A nanobody against a VapC toxin, one change at a time

The target is a VapC family toxin from a type II toxin-antitoxin system of Mucilaginibacter: MQLLIDTQAILWFQASDDRLSKTAKQLIEDPANQCYISMASLWEMAIKVALKKLDIEIGYENFYSYLIGKQFEILDITPYHLSKLTSMPHHHGDPFDRLIISQAISENLTIISADQHFKAYPASVVW

The starting binder is a nanobody: QVQLQESGGGLVQAGGSLRLSCTASGRTIGLNEMGWFRQAPGKEREFVATVYFMSRNPDYADSVKGRFTISRDNAKNTVYLQMNSLKPEDTAVYYCAASNRFLVLGIEDFQYWGQGTQVTVSS

Residues are numbered sequentially along each chain, with no antibody numbering scheme. The site on the target includes the helical residues Thr7, Gln8, Leu11, Trp12, Glu44, Met45, Ile47, Lys48 and Phe96, a loop from Lys52 to Asp55, and the region around Ala114 and Gln116. Every structure here is computed, and every change in binding is predicted rather than measured. Each round alters the incumbent, the best design so far, and is judged against it.

With L103D in place, predicted binding falls sharply. The binder's Leu103, in CDR3, packs against the target's Ile47, Lys48 and Phe96, whereas the aspartate variant cannot be placed on the target with confidence. A short, charged side chain is probably costly to bury on this largely nonpolar patch, even with a lysine nearby. Leu103 stays.

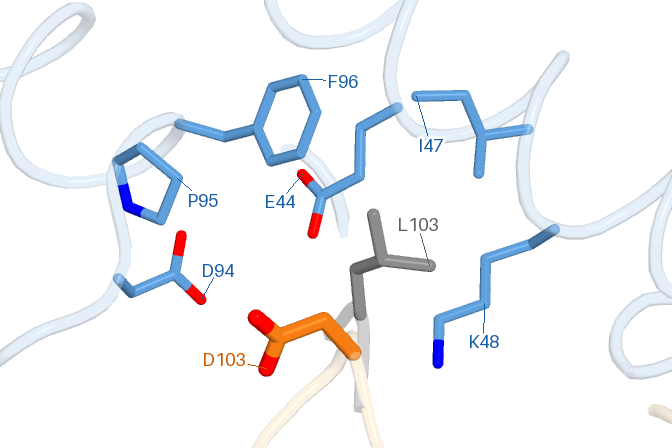
L103D, with the old side chain in gray, the new one in orange, and target residues including Ile47, Lys48 and Phe96 in blue. In every panel, a dashed line is a polar contact in that particular model; the text follows the consensus of the predictions, so the two can differ.

Owing to F102N, the modelled complex weakens greatly. The binder's Phe102, also in CDR3, nestles among the target's Thr7, Leu11, Glu44, Met45 and Lys48, and its backbone hydrogen-bonds to Lys48. Asparagine yields no dependable binding geometry. A small polar amide presumably cannot replace the broad nonpolar surface of the ring, and the change is dropped.

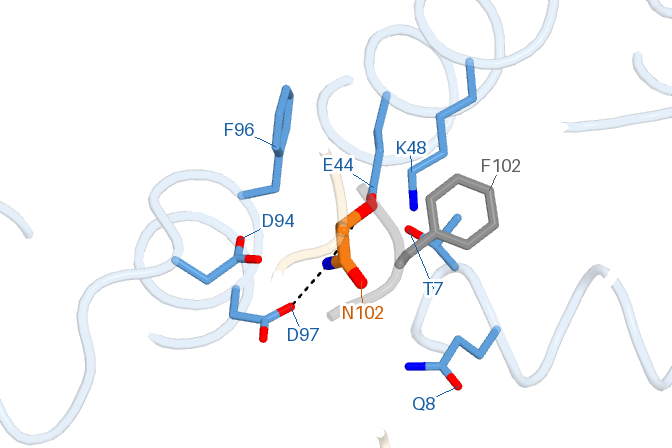
F102N beside target residues including Thr7, Glu44 and Lys48.

If Y52R is made, the binder is expected to bind the target far worse. Its Tyr52, in CDR2, hydrogen-bonds to the target's Gln8 and lies against Lys48 and Leu54. With arginine, the arrangement of the complex becomes uncertain. The likely trouble is that the ring is lost and a positive charge arrives beside a target lysine. The incumbent keeps its tyrosine.

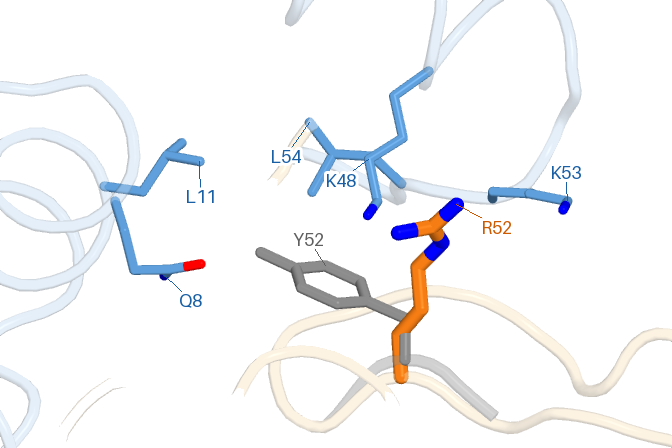
Y52R laid onto the earlier design's pose, near the target's Gln8, Lys48, Lys53 and Leu54.

Introduced into this binder, F53Y is about neutral for predicted binding. Phe53 of CDR2 rests on the target's Trp12 and Arg19. Tyrosine keeps the Arg19 packing and adds a hydrogen bond to it, but leaves Trp12. Elsewhere, the binder's Glu33 gains a salt bridge to the target's Lys53, while the binder's Asn32 comes away from the target's Gln8. Gains and losses seem to cancel, and the change is not adopted.

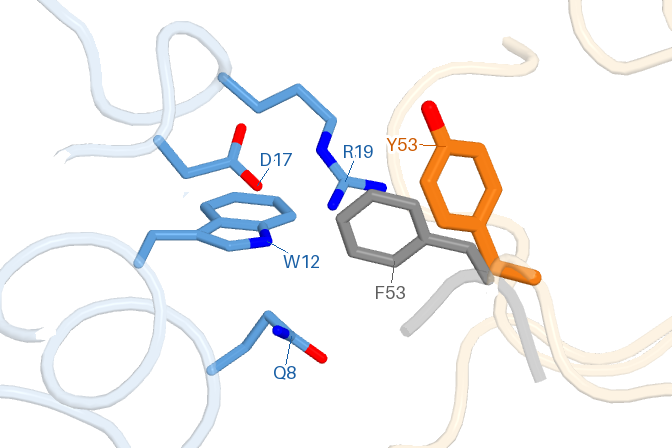
F53Y with the target's Gln8, Trp12, Asp17 and Arg19.

Carrying D59S, the nanobody is predicted to bind much as the incumbent does. Asp59 of CDR2 packs against the target's Lys53 and forms a salt bridge with it, whereas serine only grazes it. The lysine finds other partners in the binder: a salt bridge from Glu33 and a hydrogen bond from the backbone of Val104. This may be why the aspartate is dispensable, though with nothing gained it stays.

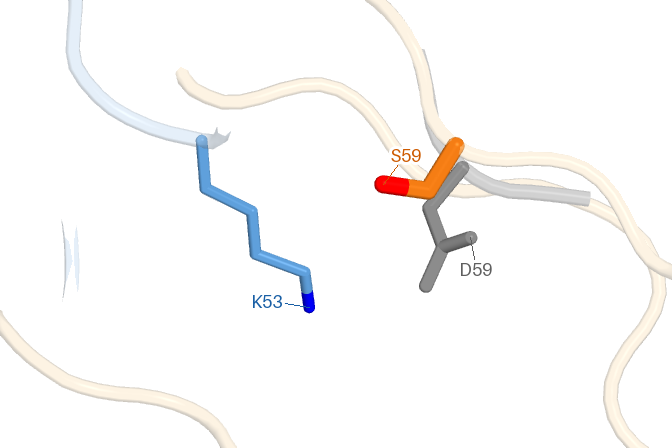
D59S next to the target's Lys53.

The L103S variant is assessed next, and its computed binding is weaker than the incumbent's. Leucine's packing on the target's Ile47, Lys48 and Phe96 gives way to a complex that cannot be modelled reliably. The setback is smaller than with aspartate, which would fit serine losing nonpolar contact without also bringing a charge. It too is discarded.

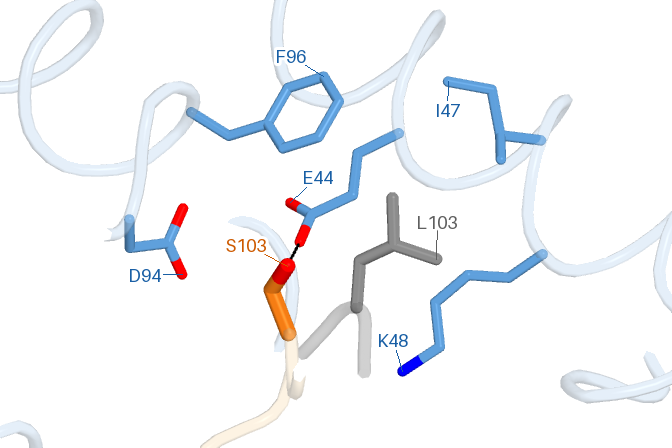
L103S among target residues including Ile47, Lys48 and Phe96.

With F102Y in place, predicted binding drops steeply. Tyrosine adds only a hydroxyl to the ring that sits among the target's Thr7, Leu11, Glu44, Met45 and Lys48, yet no convincing complex emerges. The pocket may lack either room or a hydrogen-bonding partner for that group. Together with the asparagine result, this suggests a need for a nonpolar side chain of the right size, and Phe102 remains.

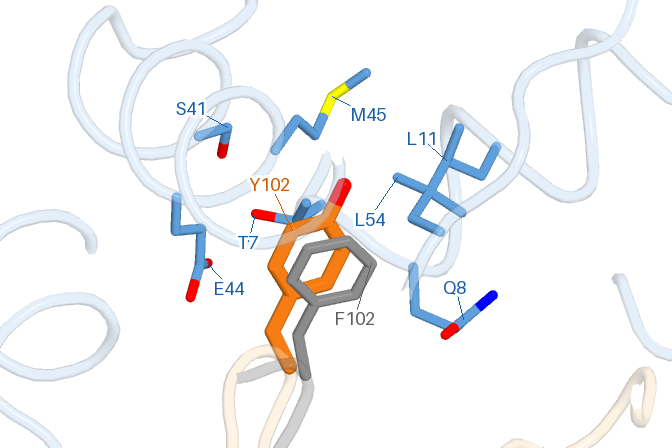
F102Y laid onto the earlier design's pose, with target residues including Thr7, Leu11, Glu44 and Met45.

Owing to L31I, the modelled complex strengthens. Neither leucine nor isoleucine makes steady contact with the target from this CDR1 position. Elsewhere, the binder's Ile29 gains packing on the target's Ala114, while the binder's Phe53 and Asp59 lose theirs, on the target's Trp12 and Arg19 and on its Lys53 respectively. These contacts do not explain the gain, although isoleucine, which branches close to the backbone, might alter how the loop sits. The L31I design becomes the incumbent.

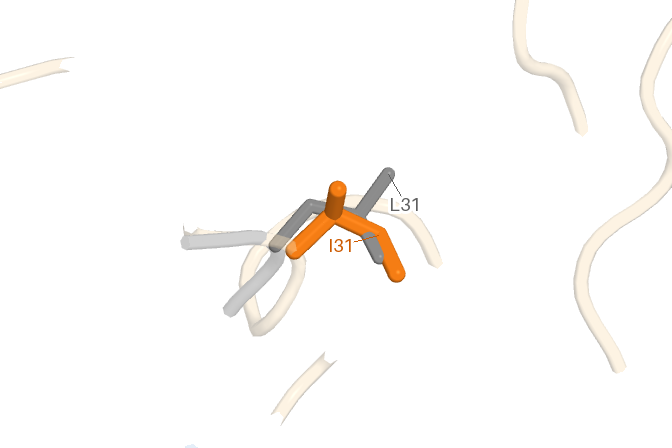
L31I, with no target residue close enough to be drawn.

If E33L is made, the binder is expected to hold the target far less well. Glu33 of CDR1 forms a salt bridge with the target's Lys48, and with leucine there is no trustworthy placement of the binder. A nonpolar side chain cannot pair with that charge, so this lysine-rich face probably needs the acid. Glu33 is retained.

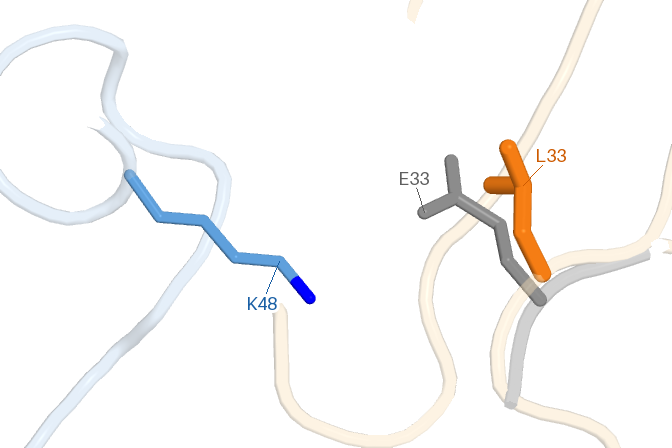
E33L beside the target's Lys48.

Introduced into the incumbent, L103F is a major setback for predicted binding. Phenylalanine is hydrophobic, like the leucine that packs on the target's Ile47, Lys48 and Phe96, but the resulting complex is poorly defined. Since aspartate and serine also lose here, the patch appears to ask for both nonpolar character and a particular shape, and a rigid ring may be too bulky. Leucine stays again.

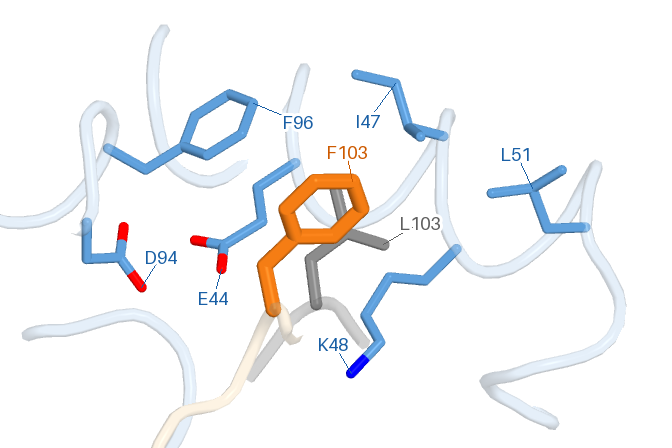
L103F with target residues including Ile47, Lys48, Leu51 and Phe96.

Carrying S55D, the nanobody is probably a weaker binder than the incumbent. Ser55 of CDR2 only brushes the target's Lys53, whereas aspartate packs on Lys53 and Leu54 and hydrogen-bonds to the Leu54 backbone. The added contacts do not account for the loss. One possibility is that the new charge sits uncomfortably close to the target's own Asp55, or is costly to strip of water. The serine is kept.

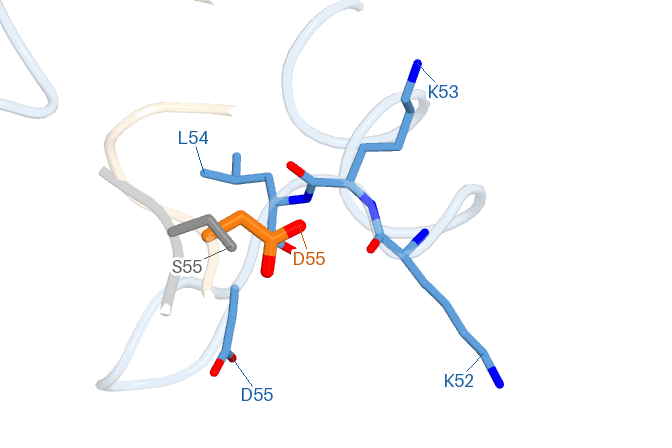
S55D against the target's Lys52, Lys53, Leu54 and Asp55.

The P58A variant comes next, and its computed binding is far stronger than the incumbent's. Position 58, in CDR2, has no steady target contact with either side chain, but the interface shifts. The binder's Asn32 trades packing on the target's Gln8 for a hydrogen bond to it, and the binder's Glu33 moves its salt bridge from the target's Lys48 to Lys53. The binder's Tyr52 gains packing on that same lysine, while its Ile29 leaves the target's Ala114. Proline restricts the backbone, so removing it plausibly lets CDR2 settle more comfortably. The new incumbent carries L31I+P58A.

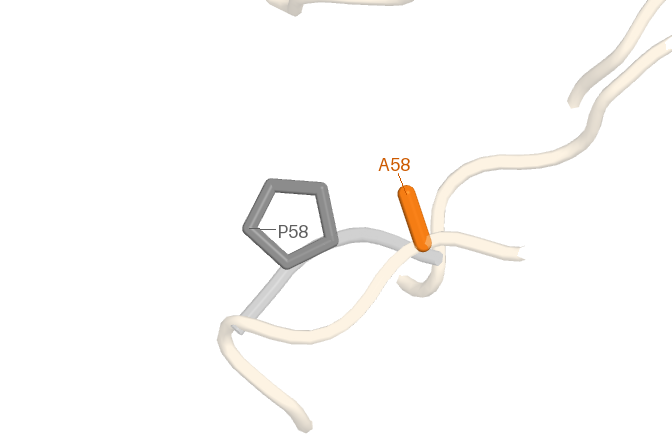
P58A, with no target residue near enough to appear.

With N57P in place, predicted binding falls a long way. Asn57 of CDR2 hydrogen-bonds to the backbone of the target's Lys52, and the proline variant has no reliable bound arrangement. Proline cannot donate a hydrogen bond and also constrains the loop, and either effect could be responsible. Asn57 stays.

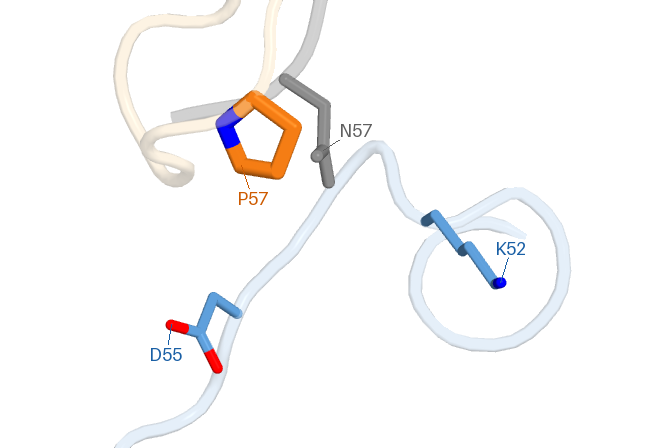
N57P near the target's Lys52 and Asp55.

Owing to M54Y, the modelled complex shifts its contacts but stays about as strong. Met54 of CDR2 packs on the target's Gln8, Leu11 and Leu54. Tyrosine keeps Gln8, gives up both leucines, lies against Arg19, and hydrogen-bonds to Trp12 and Arg19. The binder's Asn32 also gains a hydrogen bond to the target's Lys48. The backbone-to-backbone hydrogen bond from position 54 to the target's Asp55 survives. New polar contacts seem only to repay the lost nonpolar packing, so methionine remains.

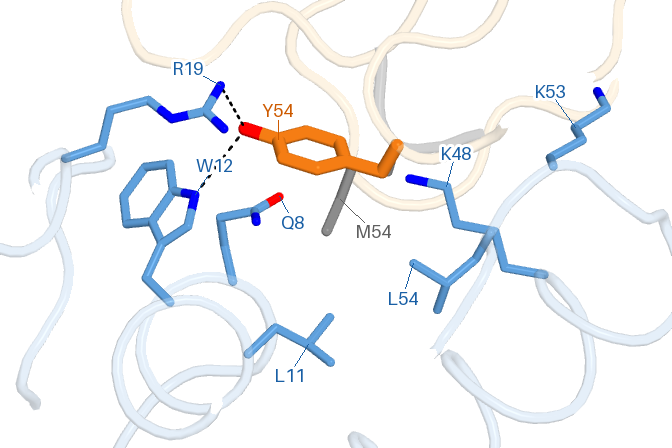
M54Y among target residues including Gln8, Leu11, Trp12, Arg19 and Leu54.

If R27Y is made, the binder is expected to bind the target better. At this CDR1 position, arginine and tyrosine both hydrogen-bond to the backbone of the target's Ala114 and pack on Gln116, so the contacts alone do not explain the improvement. A ring may offer the same interactions with less flexibility to lose and no charge to accommodate. The incumbent becomes R27Y+L31I+P58A.

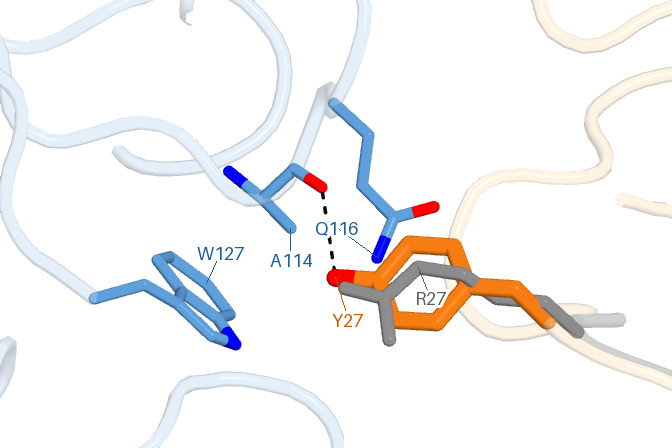
R27Y with the target's Ala114, Gln116 and Trp127.

Introduced into this incumbent, F102Y is a severe setback for predicted binding. The binder's Phe102 now touches the target's Gln8 as well as Thr7, Leu11, Glu44, Met45 and Lys48, and tyrosine once more leaves the complex unresolved. The same result in two backgrounds suggests that the pocket itself disfavors the hydroxyl. The change is dropped.

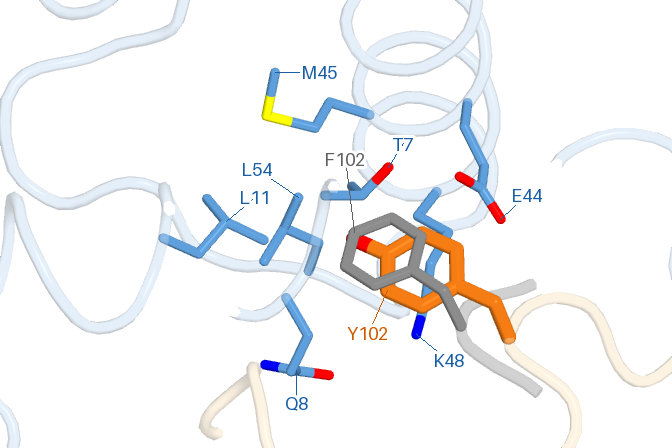
F102Y among target residues including Thr7, Gln8, Leu11, Met45 and Lys48.

The best design overall is R27Y+L31I+P58A, which has a confidently modelled interface and is predicted to bind far better than the starting nanobody: QVQLQESGGGLVQAGGSLRLSCTASGYTIGINEMGWFRQAPGKEREFVATVYFMSRNADYADSVKGRFTISRDNAKNTVYLQMNSLKPEDTAVYYCAASNRFLVLGIEDFQYWGQGTQVTVSS

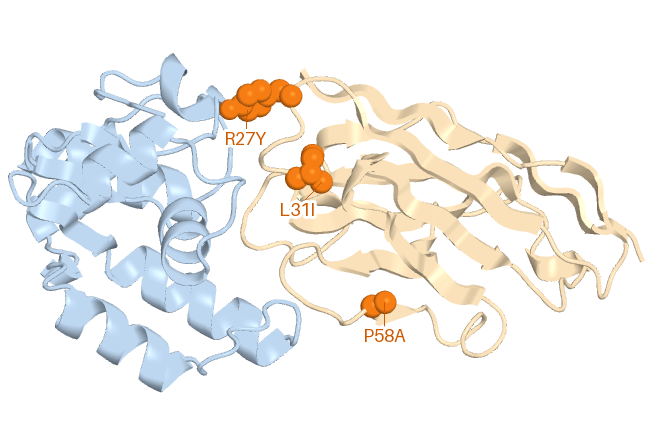
The final complex, with the target in pale blue, the binder in pale orange, and the side chains that differ from the start as orange spheres.

For this target, the predictions favor a closely fitted nonpolar pair in CDR3. The binder's Phe102 fills the pocket around the target's Leu11 and Met45, and its Leu103 covers the target's Ile47, Lys48 and Phe96. Polar replacements are best avoided at both, as is extra bulk, even a single hydroxyl at 102.

Around this core, they favor an acid at binder position 33 to pair with the target's Lys48 or Lys53, and tyrosine over arginine at both 52 and 27. Along the target's loop from Lys52 to Asp55, the final binder makes hydrogen bonds through the backbones of its Met54, Arg56 and Val104, and through its Ser55 and Asn57. Aspartate at binder position 55 and proline at 57 are disfavored, while positions 53, 54 and 59 each tolerate the one alternative tried. Finally, the predictions favor isoleucine at 31 and especially alanine over proline at 58, neither in steady contact with the target. Residues that may shape the loops deserve as much attention as those that touch it.